# A nanobody against Chlamydia caviae GrpE, substitution by substitution

We began with a 126-residue nanobody that had no reliably defined position on its target, the GrpE protein of Chlamydia caviae. Every structure here was computed, and every binding outcome was a prediction from those models, not a measurement.

The target: MTDSSNEHETENPSLPIPDNEIQDLQQEIATLKAELKEKNDKYLMVLAESENARKRMQKERQEMMQYAVENALIDFLVPIESMEKALGFASQMSDEVKNWALGFNMILQQFKQVFEEKGIVEYSSVGQKFNPFLHEAVETEETTKVPEGTIVEEFSKGYKIGERPIRVAKVKVAKAPAPQEKEEVEK

The starting binder: EVQLVESGGGVVQPGGSLRLSCAASGFTFSSHMMHWVRQAPGKGPEWVSSIFKGGDYTLYADSVKGRFTISRDNSKNTLYLQMNSLRPEDTALYYCARTVSSPRGHYDPHHYLDYSSQGTLVTVSS

Backbone model:
Amino acid sequence: MTDSSNEHETENPSLPIPDNEIQDLQQEIATLKAELKEKNDKYLMVLAESENARKRMQKERQEMMQYAVENALIDFLVPIESMEKALGFASQMSDEVKNWALGFNMILQQFKQVFEEKGIVEYSSVGQKFNPFLHEAVETEETTKVPEGTIVEEFSKGYKIGERPIRVAKVKVAKAPAPQEKEEVEK
Amino acid sequence: EVQLVESGGGVVQPGGSLRLSCAASGFTFSSHMMHWVRQAPGKGPEWVSSIFKGGDYTLYADSVKGRFTISRDNSKNTLYLQMNSLRPEDTALYYCARTVSSPRGHYDPHHYLDYSSQGTLVTVSS
């Protein structure tokens, strides 16, 4: 693209460019250069912030994918536990049923090994103090045999990855007997 | 949408008392076991107290037993913590929490206590 259109050259005598007009233009150039530098510096800052945001988003996406895998594995705990309970009855049955159960027990152990390889481990609850981060108290039992708040029974196993619980245990918690009515009125 | 909003925190001298409140909405409050959890600066969350659905049974951490009283008013969807004989080590951000009944449907389903991120600050200083 070549602009061959006539530049309008007026015969109007170009007034001599006053010295103060040259200084005004030089000041405008300096101002524009300063503004350009400022905008370029802001642009570089925005690029750095955008890169940091992108890295943060990538990390968050990886964590979300990890949680999705964990959720899928947690869903399999229920049928695996049901299979484990069913196989627990095999010891009370005929030798033919016991022999069939041996094969299914091996398959069950293969499933458990997959969970362990992903870092999913169960944790012990009976005898421990109730901790709502690890346990859901679904029942209570009045007793004086153990301190109040002690877990006396586990209805379903808790599982964790590292220190993070992925399924809390459902437990029965000891409670102190109800406060007595006034014993001192007995005389 | 579940909301738990704590209030009643403040600055108090050792031996003083405070009463914390937690207003609950977005779920059937009377069907959930409720908890108080606290987090001191630079430490992880610490369980303080729990109360069963009907309010009949209460549990306390050893560190607060005899000094703190948890209660609930199911008609007002409100959880309370009466804190007496406060000590400097009770200084923390206090949260109310509910037990989550289902681990599914969350991007982070591994947290079985559902609580706000805000809490109410209790400072015990001489």

Numbering runs sequentially along each chain, not by an antibody scheme. Each candidate was built on, and compared with, the best design so far, which we'll call the reference.

## p.Tyr57Trp

The first candidate enlarged Tyr57 in the binder's CDR2 loop, which had no assignable contacts without a settled pose. The substitution was expected to improve binding, and this candidate became the reference.

Trp57 lay against target Phe130, Thr140, Val173 and Lys175 and hydrogen-bonded to Glu148. Its broad ring plausibly anchored the binder on this partly nonpolar patch.

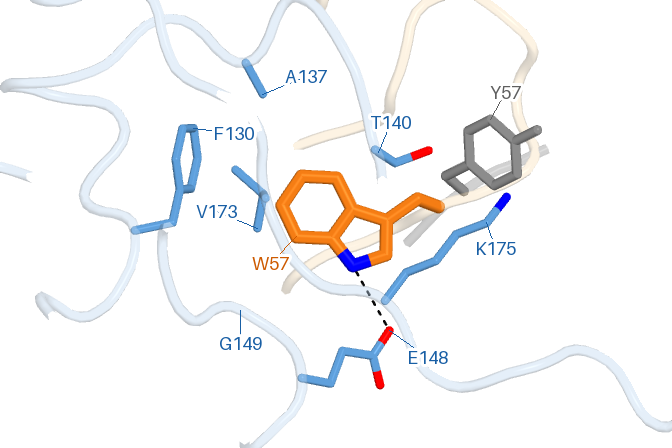
Here is p.Tyr57Trp, old side chain gray and new orange, with target residues including Phe130, Thr140, Glu148 and Val173 in blue. Here and below, any dashes link polar atoms that lie close in one sampled model; some don't hold up in repeat predictions, and the text doesn't count them.

## p.Arg104His, p.Gly105Tyr and p.Asp108Asn

In CDR3, Arg104 met target Asn71 and formed a salt bridge with Asp75, while Gly105 and Asp108 grazed target Asn71 and Tyr67, respectively. Applied to this binder, the three substitutions were predicted to be neutral for binding, and the reference stayed.

His104 hydrogen-bonded to target Asp75, perhaps compensating for the lost salt bridge. Binder Tyr105 made only glancing contacts, and Asn108 no steady one.

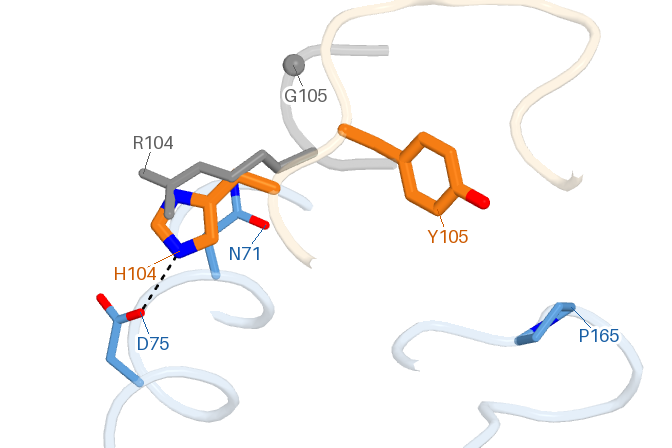
Target Asn71, Asp75 and Pro165 accompany p.Gly105Tyr and p.Arg104His, with the old binder overlaid on the new pose.

## p.Pro109Gln

Let's talk about p.Pro109Gln, which replaced a CDR3 proline resting on target Tyr67. It made no real difference to predicted binding and was not kept.

Gln109 found no lasting partner, suggesting that the proline's contact was dispensable here.

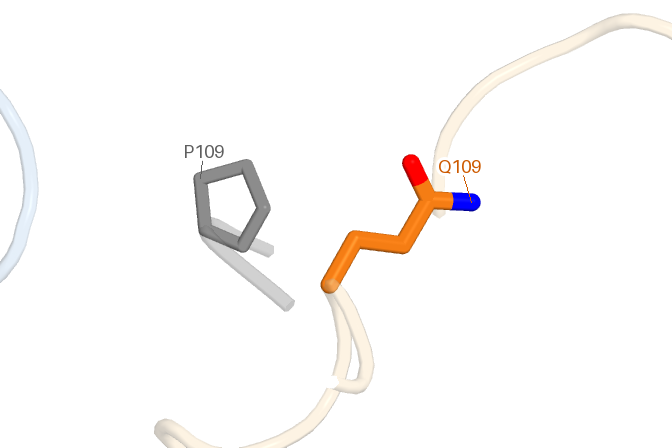
This is p.Pro109Gln, with the old binder overlaid on the new pose.

## p.Phe52Trp

Phe52, in CDR2, lay along target Ala137, Val138, Glu139 and Thr140. Tryptophan rendered the binder more potent in the prediction and was carried forward.

Trp52 covered the same stretch. Elsewhere, binder His35 gained target Phe130, and binder Val37 and Pro45 gained target Phe133, although CDR3 lost contacts with target Met64 and Val168. The larger ring may have settled the framework against the target's aromatic loop.

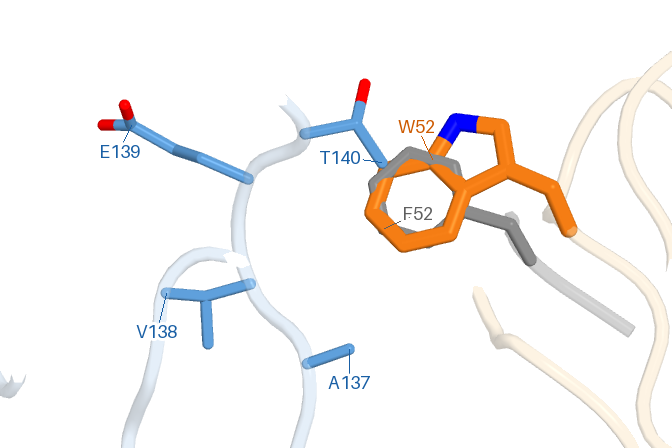
We see p.Phe52Trp beside target Ala137, Val138, Glu139 and Thr140.

## p.Leu59Asp

Just beyond CDR2, Leu59 sat against target Glu148 and Gly149. With aspartate in place, predicted binding fell sharply, so leucine stayed.

No reliable pose remained. The likely trouble was trading nonpolar packing for a negative charge beside a target glutamate.

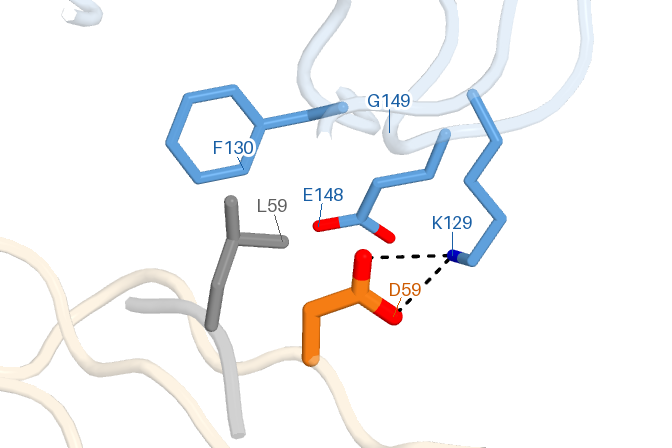
Target Lys129, Phe130, Glu148 and Gly149 appear with p.Leu59Asp.

## p.Trp57Phe, p.His106Tyr and p.Pro109Val

Binder Trp57 contacted target Thr140, Val173 and Lys175 and hydrogen-bonded to Glu148. In CDR3, His106 brushed target Tyr67, and Pro109 by now had no steady partner. Together, the substitutions were expected to improve binding, and all entered the reference.

Phe57 held the same patch, with packing replacing the hydrogen bond to target Glu148, so that bond appeared unnecessary. Val109 leaned on target Tyr67, and Tyr106 skimmed target Asn71, Ile74 and Asp75. No single substitution could take the credit.

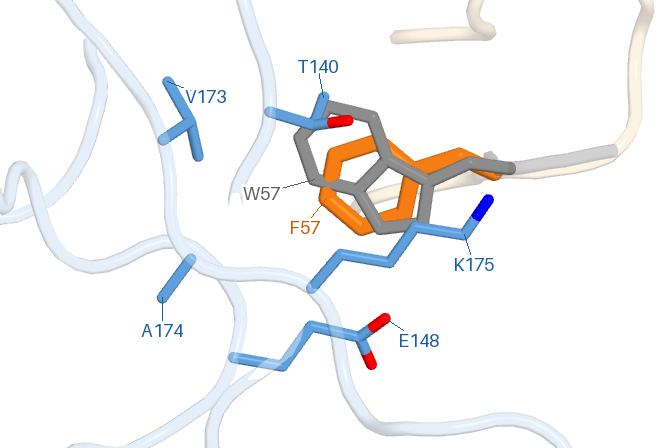
Here p.Trp57Phe is drawn with target residues including Thr140, Glu148, Val173 and Lys175.

## p.Met33Ile, p.Val109Pro and p.His110Pro

Met33, in CDR1, contacted target Phe130 and Ala137. In CDR3, Val109 met target Tyr67, while His110 lacked a stable contact. Applied to this binder, the set was predicted to be beneficial for binding, and it was kept.

Ile33 only grazed target Ala137, while binder Trp52 reached target Phe130 and left Val138 and Glu139. Pro109 retained target Tyr67, Pro110 gained target Ile166, and binder Tyr106 added a backbone hydrogen bond to target Asn71. Adjacent prolines may have stiffened CDR3 usefully, though their effect was not isolated.

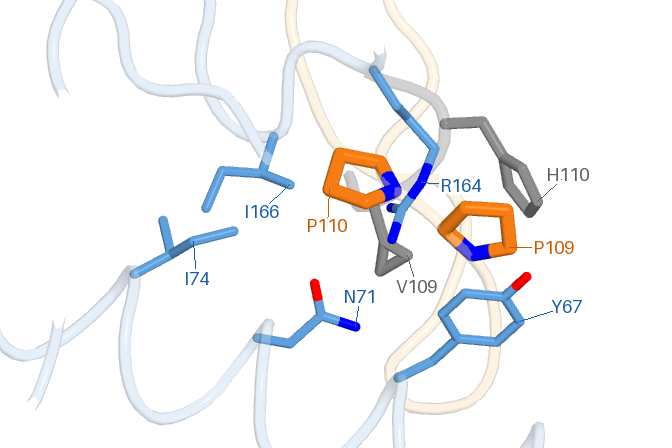
We see p.His110Pro and p.Val109Pro with target residues including Tyr67, Asn71 and Ile166.

## p.Trp52Ile, p.Tyr107Trp and p.Tyr112Met

Let's talk about three binder aromatics. Trp52 covered target Phe130, Ala137 and Thr140, and Tyr107 met the target's helical Met64 and Ala68. Tyr112 lay on target Arg167 and Val168, hydrogen-bonding to the Ile166 backbone. Replacing all three badly hurt predicted binding, and the reference stood.

The binder had no dependable pose. Isoleucine offered less surface and methionine lacked tyrosine's hydroxyl, but added bulk at 107 might also have mattered.

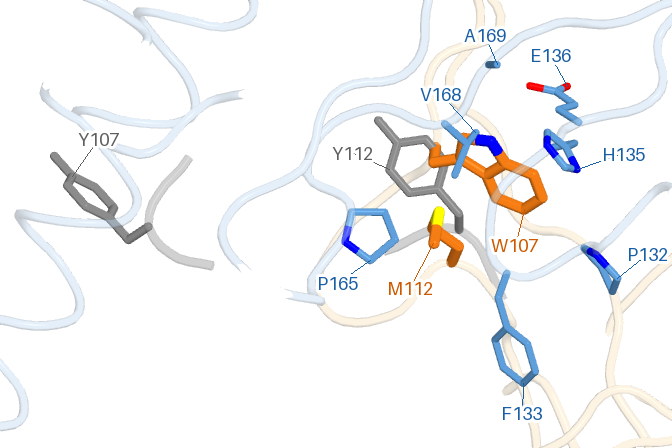
Laid onto the earlier pose, p.Tyr107Trp and p.Tyr112Met appear with target residues including Phe133, Pro165 and Val168.

## p.His35Val, p.Ser50His and p.Trp52Arg

His35, just after CDR1, rested on target Phe130 and Pro132, which binder Ser50 lightly touched. Trp52 still covered target Phe130, Ala137 and Thr140. These substitutions rendered the binder far less potent in the prediction and were dropped.

Without a trustworthy pose, we could only infer that a charge at 52, or reshaping its neighbours, spoiled a largely nonpolar fit.

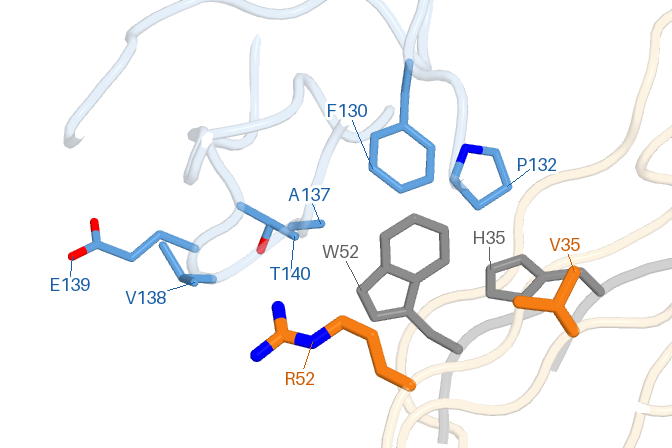
Target Phe130, Pro132, Ala137 and Thr140 are among those drawn with p.Trp52Arg and p.His35Val.

## p.Asp108Ser

Asp108, in CDR3, hydrogen-bonded through its backbone to target Asn71. With serine in place, predicted binding stayed level, and the reference was unchanged.

Ser108 made the same bond, which probably explained why the side chain mattered little.

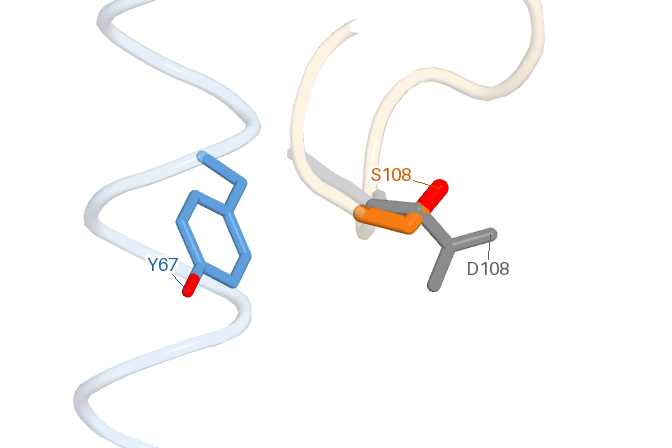
This is p.Asp108Ser with target Tyr67.

## p.Ile33Thr, p.Ser50Ile and p.Ser101Phe

These binder positions made only light contacts: Ile33 with target Ala137, Ser50 with target Phe130 and Pro132, and Ser101 with target Glu136. The substitutions were expected to weaken binding greatly and were discarded.

No convincing pose emerged. Larger side chains at 50 or 101 may have crowded the interface, but the old contacts alone did not explain the loss.

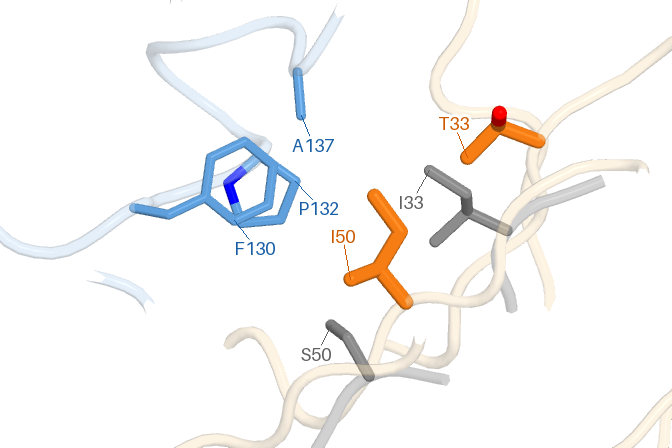
Here are p.Ser50Ile and p.Ile33Thr with target Phe130, Pro132 and Ala137.

## p.Phe57Pro, p.Asp108Tyr, p.Pro110Ile and p.Tyr112Pro

Binder Phe57 covered target Thr140, Glu148, Val173 and Lys175. In CDR3, Asp108 bonded to target Asn71, Pro110 met target Ile166, and Tyr112 engaged target Ile166 through Val168. Applied to this binder, the set was predicted to be strongly detrimental to binding, so it was not kept.

The pose moved. Tyr108 packed broadly, including on target Tyr67, Ile74 and Arg164, and hydrogen-bonded to Glu70. But Pro57 lost target Glu148 and Val173, Ile110 merely brushed target Arg164, and Pro112 lost the hydrogen bond. The new contacts apparently could not offset those disrupted.

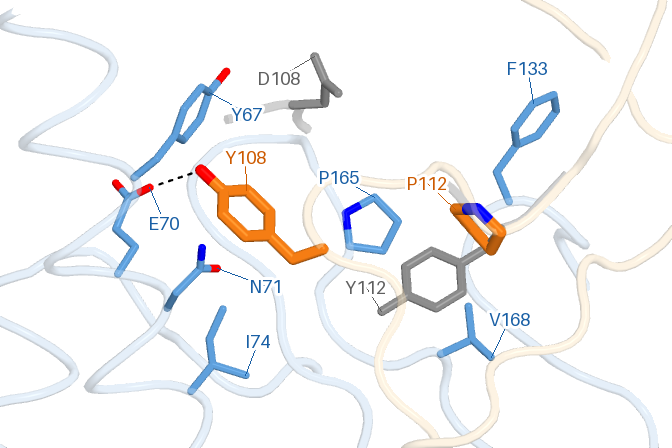
With the old binder overlaid on the new pose, p.Asp108Tyr and p.Tyr112Pro appear beside target residues including Tyr67, Glu70, Phe133 and Val168.

## p.His32Asn, p.Tyr106His, p.Asp108Ser and p.His111Arg

Let's talk about CDR1 and CDR3 together. His32 and His111 had no steady target partners, while Tyr106 and Asp108 made backbone hydrogen bonds to target Asn71. The combination helped predicted binding and became the reference.

Both bonds survived, and His106 added a backbone-to-backbone bond with target Ala68. Binder Ser101 gained a hydrogen bond to target Glu136, Pro110 lost target Ile166, and Asn32 and Arg111 remained unengaged. CDR3 may have seated better. Since p.Asp108Ser alone had been neutral, the gain probably needed at least one other substitution.

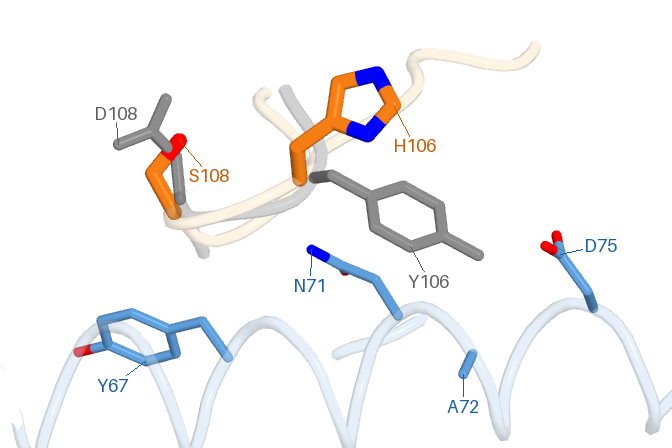
We see p.Tyr106His and p.Asp108Ser with target Tyr67, Asn71, Ala72 and Asp75.

## p.Ser102Gln

Ser102, in CDR3, skimmed target Glu136 and Lys170. Glutamine rendered the binder neither more nor less potent in the prediction and was not adopted.

Gln102 only grazed target Lys170, consistent with a peripheral position.

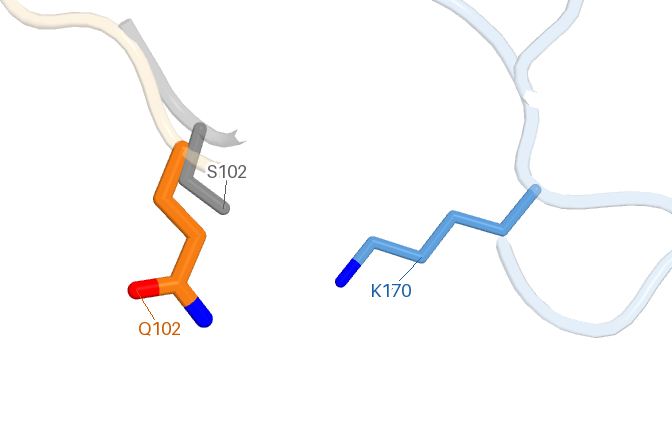
This is p.Ser102Gln with target Lys170.

## p.Ile33Val, p.Leu59Glu and p.Arg104Asn

Binder Ile33 brushed target Ala137, Leu59 lay on target Phe130, Glu148 and Gly149, and Arg104 paired with target Asp75. With these substitutions in place, predicted binding fell steeply, and the reference held.

The pose became uncertain. An acid at 59 was the leading suspect, given the aspartate result, though losing the salt bridge or shortening residue 33 could have contributed.

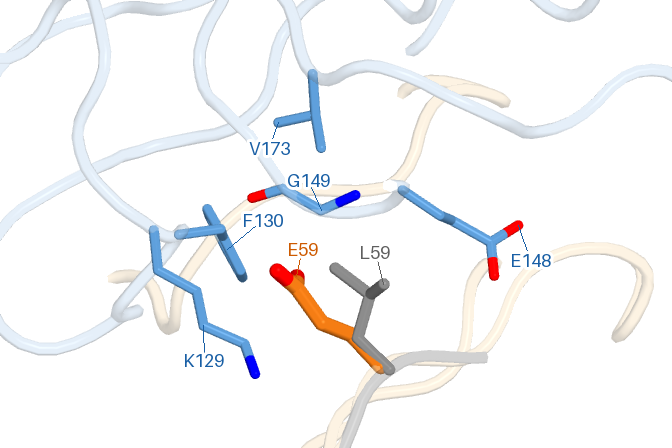
Laid onto the earlier pose, p.Leu59Glu appears with target Lys129, Phe130, Glu148, Gly149 and Val173.

## What this target wanted from a binder

The best design was the candidate that introduced p.His32Asn, p.Tyr106His, p.Asp108Ser and p.His111Arg. It also carried Ile33, Trp52, Phe57 and Pro110, while positions 106 and 109 had returned to their starting residues. Its modelled interface was confident, and its predicted binding far exceeded the start's.

Its sequence: EVQLVESGGGVVQPGGSLRLSCAASGFTFSSNIMHWVRQAPGKGPEWVSSIWKGGDFTLYADSVKGRFTISRDNSKNTLYLQMNSLRPEDTALYYCARTVSSPRGHYSPPRYLDYSSQGTLVTVSS

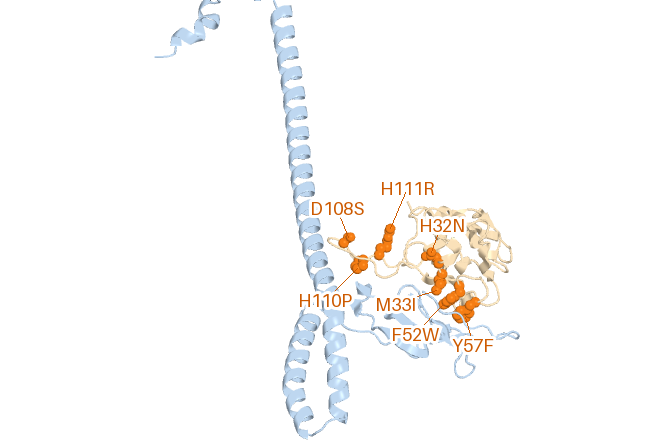
The whole final complex shows the target in pale blue, the binder in pale orange, and side chains differing from the start as orange spheres.

The predictions favored aromatic binder residues against the target's strands: tryptophan at 52, and phenylalanine or tryptophan at 57, with nonpolar Leu59 alongside. Binder His35, Val37, Pro45, Trp47 and Leu113 covered the target loop bearing Phe130, Pro132 and Phe133, and binder Asp62 paired with target Lys129, though none was tested alone.

In CDR3, the favored design offered backbone hydrogen bonds to target Ala68 and Asn71, and some side-chain variation was tolerated at 104, 108 and 109. It kept Tyr107 on the target's helix, Tyr112 along target Ile166 to Val168, and a hydrogen-bond donor at 104 facing target Asp75.

The predictions argued most clearly against an acid at binder position 59. With less certainty, because those substitutions came in groups, they also disfavored removing the aromatics at 52, 57 and 112, or enlarging the serines at 50 and 101.